# Mutating a nanobody against a pyridoxal-dependent decarboxylase

The target is a pyridoxal-dependent decarboxylase from Pseudomonadota, possibly just one domain of it.

Target sequence: NTIGSSEACMLGGMAMKWRWRKRMEAAGKPTDKPNLVCGPVQICWHKFARYWDVELREIPMRPCQLFMDPKRMIEACDENTIGVVPTFG

Starting nanobody, numbered sequentially along the chain: EVQLQASGGGFVQPGGSLRLSCAASGYTDLGPAVGWFRQAPGKEREFVSAILLGFPDSTYYADSVKGRFTISRDNSKNTVYLQMNSLRAEDTATYYCAPGGRVRGRSSSESYNYWGQGTQVTVSS

A model of the two together, with the target as the first chain:
């Protein structure tokens, strides 16, 4: 598990975007509007999204909620979603 | 248009096990999020489990199945599995799998049309 450092976010984000791009190209679909679904996350994921032109779809947490609702995460995904980054705290 | 097909259901005695499979057609990949849902006659469809690709990948379970069911994904086979152990009569239902976005379905009945027919699991003595 390498989550928690700026380098780990960049490498993980690049891996997610690369896998997604391969998937879209195999299906003959555009690759110009990727997004990443997440809860409130560390600044490194915001930086990744900015540098790699990925829309960050941040799902707010309810008061006193410690974990993201899986249904809301699934509902926020679409075919352009490169991956999901859960909130760890 | 992607449809996910659930399979592997059957009849089993209480305490038994089954392994369900969810495979994509139309496209070569399941996408970043796959969820399992179930519906018993006369009841609303309920969330069972989900696996979300990410960094790290994450898995989620409804409280009613936690500790008994395990979701997993085999990328080489483009398939998601639901291992169901210690089955109980209340687990009897039609089980469906759905991709991300399809569960949301643009908030319409079209979401249910994309879920396919599902696979029946019946737990009885």
């Amino acid at each position: 598990n390498t989550i928690g450092s700026s380098e780990a976010c960049m490498l993980g984000g690049m891996a997610m975007k690369w896998r997604w791009r391969k998937r879209m190209e195999a299906a003959g679909k555009p690759t110009d509007k990727p997004n990443l679904v997440c809860g409130p996350v560390q600044i490194c994921w915001h930086k990744f999204a900015r540098y790699w032109d990925v829309e960050l779809r941040e799902i707010p947490m309810r008061p006193c909620q410690l974990f993201m609702d899986p249904k809301r995460m699934i509902e926020a995904c679409d075919e352009n979603t490169i991956g999901v980054v859960p909130t760890f705290g | 248009e992607v449809q996910l097909q659930a399979s592997g259901g059957g009849f089993v005695q209480p305490g038994g096990s089954l392994r369900l499979s969810c495979a994509a057609s139309g496209y070569t990949d399941l996408g970043p999020a796959v969820g399992w849902f179930r519906q018993a006659p006369g009841k609303e469809r309920e969330f069972v489990s989900a696996i979300l690709l990410g960094f790290p990948d994450s898995t989620y379970y409804a409280d009613s199945v936690k500790g008994r069911f395990t979701i997993s994904r085999d990328n080489s086979k483009n398939t998601v599995y639901l291992q169901m152990n210690s089955l109980r009569a209340e687990d009897t239902a039609t089980y469906y799998c759905a991709p991300g976005g399809r569960v949301r379905g643009r908030s319409s009945s079209e979401s249910y049309n994309y879920w396919g027919q599902g696979t029946q699991v019946t737990v009885s003595s």

All structures and binding effects described here come from computation rather than measurement.

## Candidate 1: F55V and G100Y

Problem: The binder's Phe55, in CDR2, rests on target Gly12 and Met16, while Gly100, in CDR3, grazes target Ile74 and Cys77. True or false: F55V with G100Y boosts predicted affinity.

Solution: False; predicted affinity goes down, so the starting design remains the incumbent, the best so far. No reliable pose emerges. Tyrosine may crowd the space glycine leaves, but neither mutation is isolated.

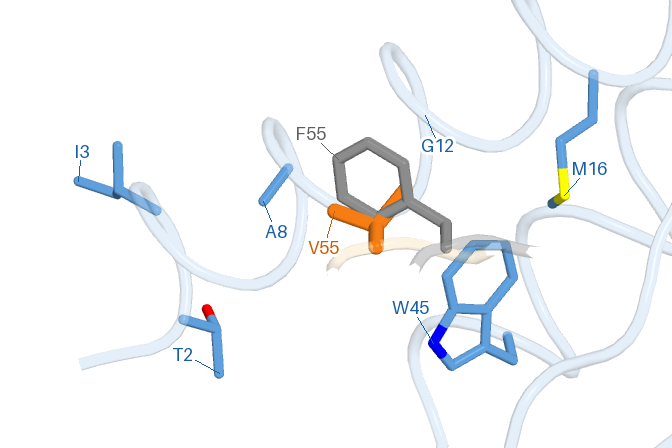
F55V near target Gly12, Met16 and Trp45, with the old side chain gray, the new one orange and target residues blue. The close-ups each come from a single predicted structure, whose polar contacts are dashed; the text counts only contacts that most of the models share.

## Candidate 2: V103A

Problem: The binder's Val103, in CDR3, has no lasting target contact. Will the target be bound less tightly after V103A?

Solution: No, about equally tightly in the prediction, and the incumbent stays. Alanine makes no stable contact either, so trimming this side chain probably costs little.

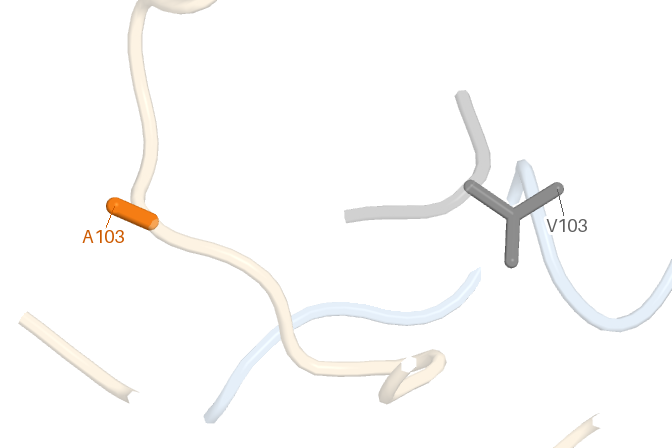
V103A, with the old binder overlaid on the new pose and no target residue near enough to draw.

## Candidate 3: G31E and P56L

Problem: The binder's Gly31, in CDR1, brushes target Arg23; Pro56, in CDR2, has no steady partner. How does G31E with P56L fare against the incumbent?

Solution: It is predicted to fare worse and is dropped. Its pose is uncertain, so contacts offer no explanation. Replacing either glycine or proline could alter a loop's shape.

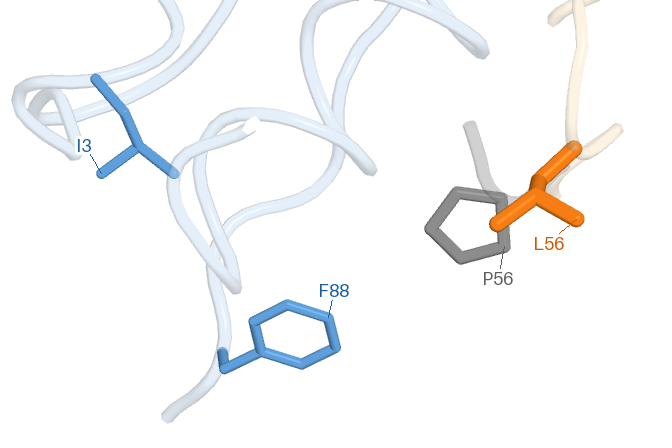
P56L with target Ile3 and Phe88.

## Candidate 4: Y27V and F55L

Problem: The binder's Tyr27, in CDR1, touches target Ala27, and Phe55 lies on target Gly12 and Met16. Does Y27V with F55L weaken or strengthen binding?

Solution: Neither; predicted binding is steady, and the incumbent stands. The pose shifts, Val27 loses contact, and Leu55 keeps phenylalanine's partners while adding target Trp45. Both aromatic rings seem dispensable, although gains and losses may cancel.

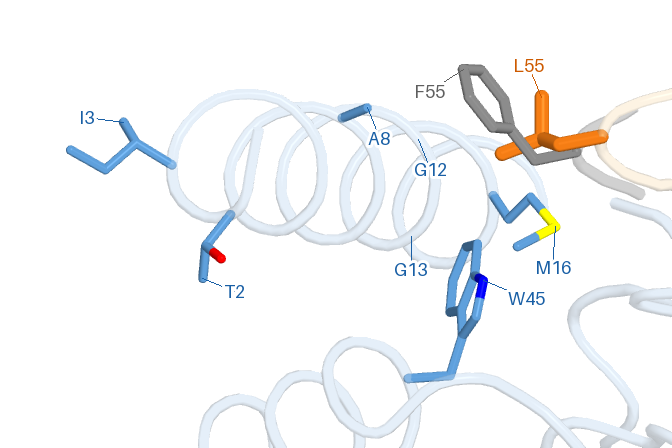
F55L with target Gly12, Met16 and Trp45.

## Candidate 5: P32E and G35Y

Problem: In the binder's CDR1, Pro32 leans on target Thr81 and Gly35 skims target Ile74. True or false: P32E with G35Y raises affinity.

Solution: False; predicted affinity falls sharply, and the pair is discarded. No dependable pose is found. The added charge, the added bulk or both could be responsible.

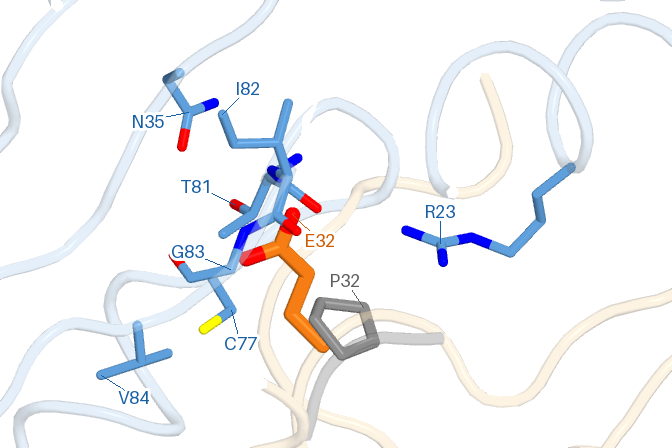
P32E overlaid on the earlier pose, near target Arg23, Cys77 and Thr81.

## Candidate 6: G35P

Problem: The binder's Gly35 only just reaches target Ile74. Is the target held less tightly after G35P?

Solution: No, more tightly by prediction, making this the incumbent. Pro35 still only grazes Ile74, but binder Pro32 gains target Cys77, whose backbone hydrogen bond passes from binder Gly101 to Arg102. Binder Phe47 and Ala50 lose contacts. Candidate 4 shows a similar rearrangement without benefit, so the gain may instead reflect proline stiffening the backbone.

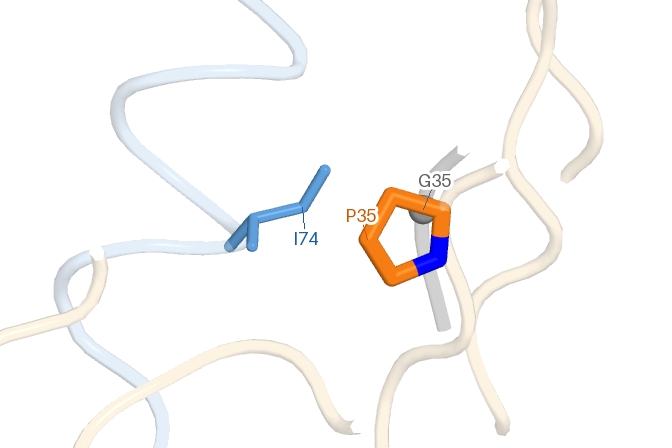
G35P beside target Ile74.

## Candidate 7: P32E

Problem: The binder's Pro32 now sits against target Cys77 and Thr81. How does P32E alone compare with the incumbent?

Solution: It fares worse in the prediction, so proline stays. Glu32 forms a salt bridge with target Arg23 and touches Thr81, Ile82 and Gly83, but leaves Cys77. The new charge pair apparently cannot make up for proline's compact, rigid ring.

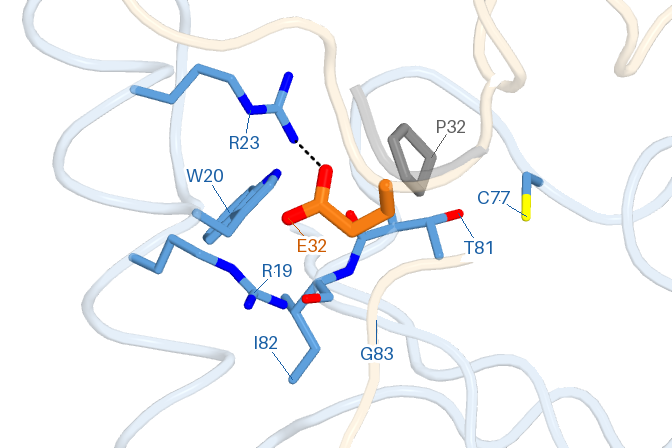
P32E with target Arg23, Cys77, Thr81 and Ile82.

## Candidate 8: F55V and S108G

Problem: The binder's Phe55 covers target Gly12 and Met16; Ser108, in CDR3, brushes target Glu75. Does F55V with S108G weaken or strengthen binding?

Solution: Neither; modelled binding holds level, leaving the incumbent in place. Val55 meets target Gly12, Met16 and Trp45, while Gly108 has no steady contact. A smaller hydrophobic group seems sufficient at 55.

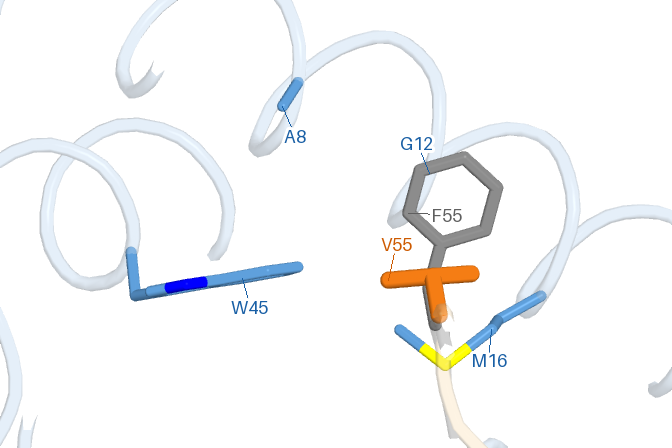
F55V with target Gly12, Met16 and Trp45.

## Candidate 9: F55H and S108F

Problem: Again the binder's Phe55 contacts target Gly12 and Met16, and Ser108 grazes target Glu75. True or false: F55H with S108F increases affinity.

Solution: False; predicted affinity stays level, and neither is kept. His55 retains both partners, and Phe108 settles against target Ile74. Extra hydrophobic contact brings no net gain here.

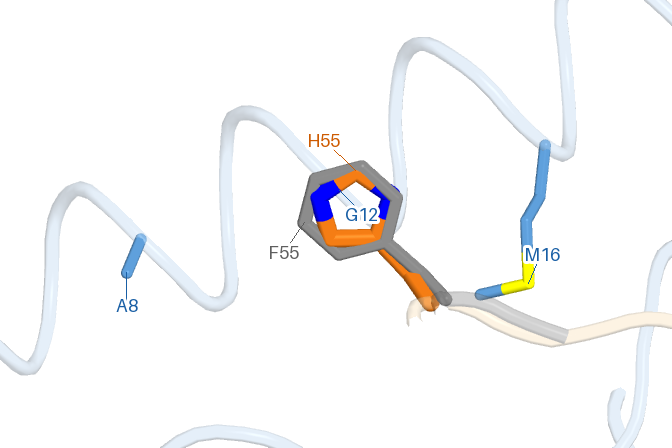
F55H with target Ala8, Gly12 and Met16.

## Candidate 10: F55I

Problem: The binder's Phe55 lies along the target helix bearing Gly12 and Met16. Will binding be looser after F55I?

Solution: No, it is computed to be equally tight, so phenylalanine remains. Ile55 touches the same residues, suggesting that this patch accepts various shapes.

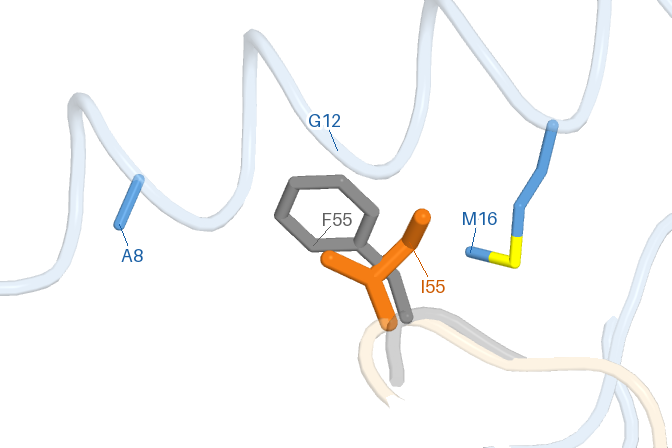
F55I with target Ala8, Gly12 and Met16.

## Candidate 11: L52S and L53R

Problem: In the binder's CDR2, Leu52 nestles against target Met73, Ile74 and Val84, and Leu53 makes a backbone hydrogen bond with Val84. How does L52S with L53R fare?

Solution: It is predicted to fare better and becomes the incumbent. Ser52 keeps Met73 and Val84; Arg53 keeps the hydrogen bond but approaches the like-charged target Arg23. Binder Ala33, Pro35 and Phe47 gain contact with target Met73, Ile74 and Pro70, respectively. Smaller serine might allow closer seating, but the credit belongs to the pair.

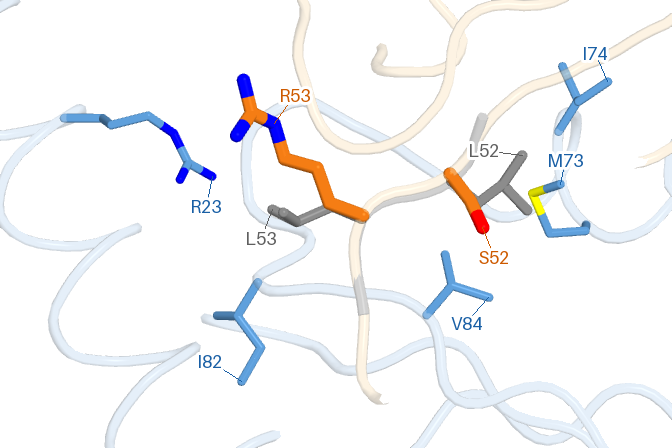
L52S and L53R with target Arg23, Met73, Ile74 and Val84.

## Candidate 12: S108P and Y112D

Problem: In the binder's CDR3, Ser108 skims target Glu75 and Tyr112 has no stable contact. Does S108P with Y112D weaken or strengthen binding?

Solution: It strengthens predicted binding, and both carry forward. Pro108 only brushes target Ile74, Asp112 finds no steady partner, and binder Phe55 trades target Met16 for Ala15. These contacts explain little; the pair may favor a suitable loop shape.

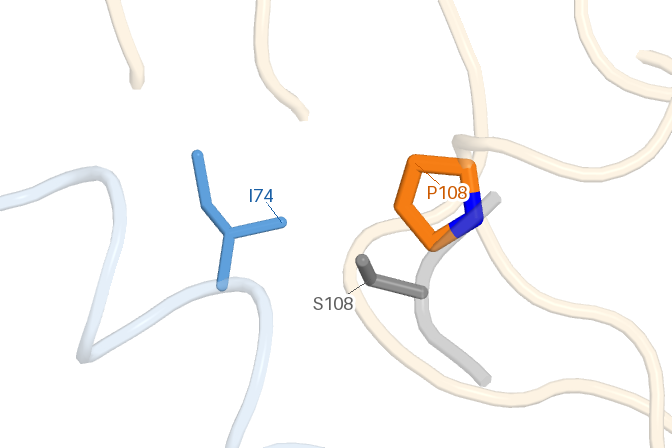
S108P near target Ile74, with the old binder overlaid on the new pose.

## Candidate 13: P32T and G54D

Problem: The binder's Pro32 rests on target Cys77 and Thr81; Gly54, in CDR2, grazes target Met16 and Val84. True or false: P32T with G54D improves affinity.

Solution: False; computed affinity drops steeply, and both are rejected. The pose cannot be placed reliably. Losing proline's ring or putting charge beside nonpolar residues could each hurt.

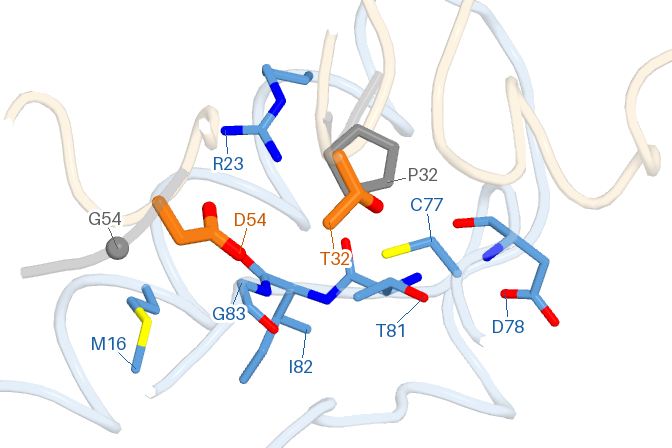
P32T and G54D overlaid on the earlier pose, near target Met16, Cys77 and Thr81.

## Candidate 14: F55V and V103T

Problem: The binder's Phe55 now contacts target Gly12, Ala15 and Arg19, and Val103 brushes target Glu79. Is the target bound less tightly after F55V with V103T?

Solution: No, predicted binding is about as tight, and the incumbent holds. Val55 touches target Gly12 and Met16, while Thr103 has no lasting contact. Both positions again appear tolerant.

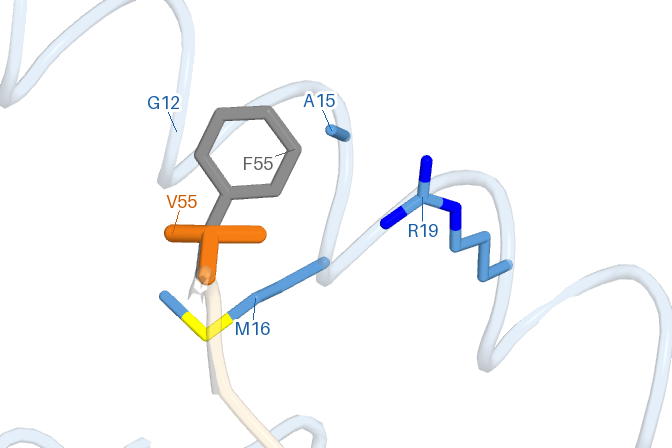
F55V with target Gly12, Ala15, Met16 and Arg19.

## Candidate 15: R53L and G101R

Problem: The binder's Arg53 lies against target Arg23 and hydrogen-bonds to Val84's backbone; Gly101, in CDR3, makes a backbone hydrogen bond with target Ile74. How does R53L with G101R compare?

Solution: It fares worse by prediction and is set aside. Leu53 keeps the Val84 bond but leaves Arg23. Arg101 reaches target Cys77, Asp78 and Glu79 but loses the Ile74 bond. Either loss might outweigh the seemingly better charge arrangement.

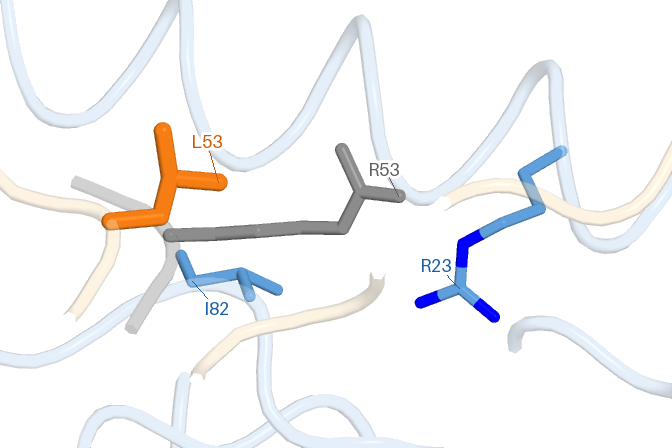
R53L with target Arg23 and Ile82.

## Candidate 16: V103A

Problem: In this incumbent, binder Val103 lightly touches target Glu79. Does V103A weaken or strengthen binding?

Solution: Neither; predicted binding is steady, so valine stays. Alanine loses that faint contact, which probably contributes little.

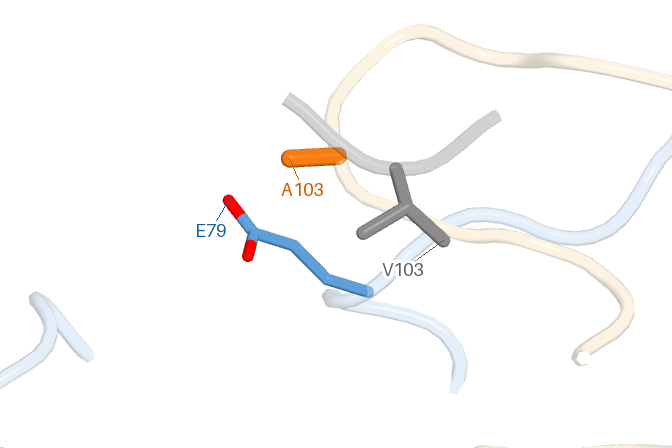
V103A near target Glu79.

## Candidate 17: P35G and S52I

Problem: The binder's Pro35 presses on target Ile74, and Ser52 on target Met73 and Val84. True or false: P35G with S52I boosts affinity.

Solution: False; modelled affinity declines, and the incumbent is retained. Gly35 only skims Ile74, and although Ile52 keeps serine's partners, the pose shifts. Binder Phe47 loses target Ile74 and Ala33 leaves target Met73. Flexibility at 35, bulk at 52 or both may unsettle the fit.

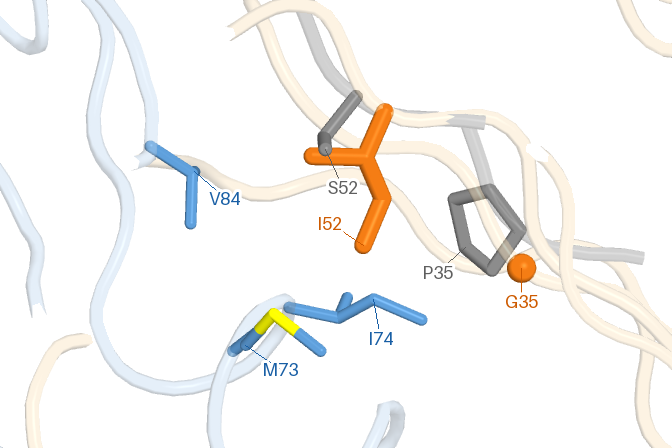
P35G and S52I with target Met73, Ile74 and Val84.

## Candidate 18: P32R

Problem: The binder's Pro32 sits on target Cys77 and Thr81. Will the target be held less tightly after P32R?

Solution: Yes, far less tightly in the prediction, so proline is kept. No trustworthy pose appears. With glutamate also unfavorable, the site probably prefers proline's shape to a long side chain of either charge.

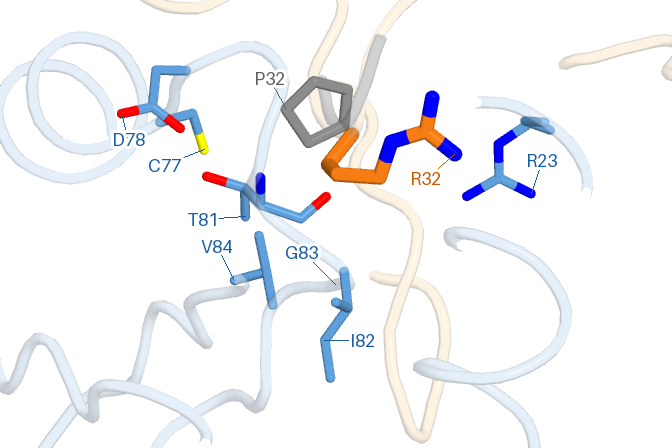
P32R with target Arg23, Cys77 and Thr81.

## Candidate 19: G101L

Problem: The binder's Gly101 forms a backbone hydrogen bond with target Ile74. How does G101L fare against the incumbent?

Solution: It is predicted to fare worse and is not adopted. Leu101 has no stable target contact. Arginine here also loses the bond, suggesting that glycine permits the close backbone approach it requires.

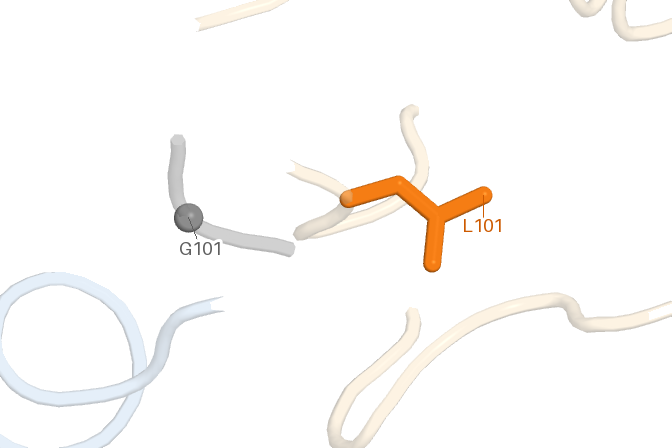
G101L, with the old binder overlaid on the new pose and no target residue near enough to draw.

## What this target wants from a binder

The best design is candidate 12, carrying G35P, L52S, L53R, S108P and Y112D. It is predicted to bind far better than the start, with moderate confidence in its interface.

Final sequence: EVQLQASGGGFVQPGGSLRLSCAASGYTDLGPAVPWFRQAPGKEREFVSAISRGFPDSTYYADSVKGRFTISRDNSKNTVYLQMNSLRAEDTATYYCAPGGRVRGRSPSESDNYWGQGTQVTVSS

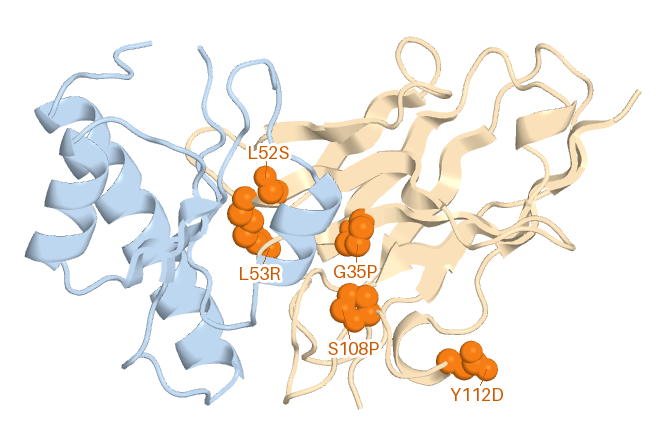
The final complex, with the target pale blue, the binder pale orange and side chains that differ from the start as orange spheres.

The predictions favor compact binder residues against the target's helix at Pro70, Met73 and Ile74 and its adjoining loop: Pro32, Ala33, Pro35 and Ser52, flanked by aromatic Phe47 and Tyr60. Backbone hydrogen bonds join binder Arg53 to target Val84, Gly101 to Ile74, and Arg102 to Cys77 and Glu79. Binder Asp29 supplies a salt bridge to target Arg23.

Ser52 with Arg53, and Pro108 with Asp112, are supported only as pairs. Position 55 accepts several hydrophobic or aromatic side chains, and 103 tolerates alanine or threonine. The predictions argue against replacing Pro32, adding bulk at Gly101, or assuming that a new salt bridge or hydrophobic contact must improve binding.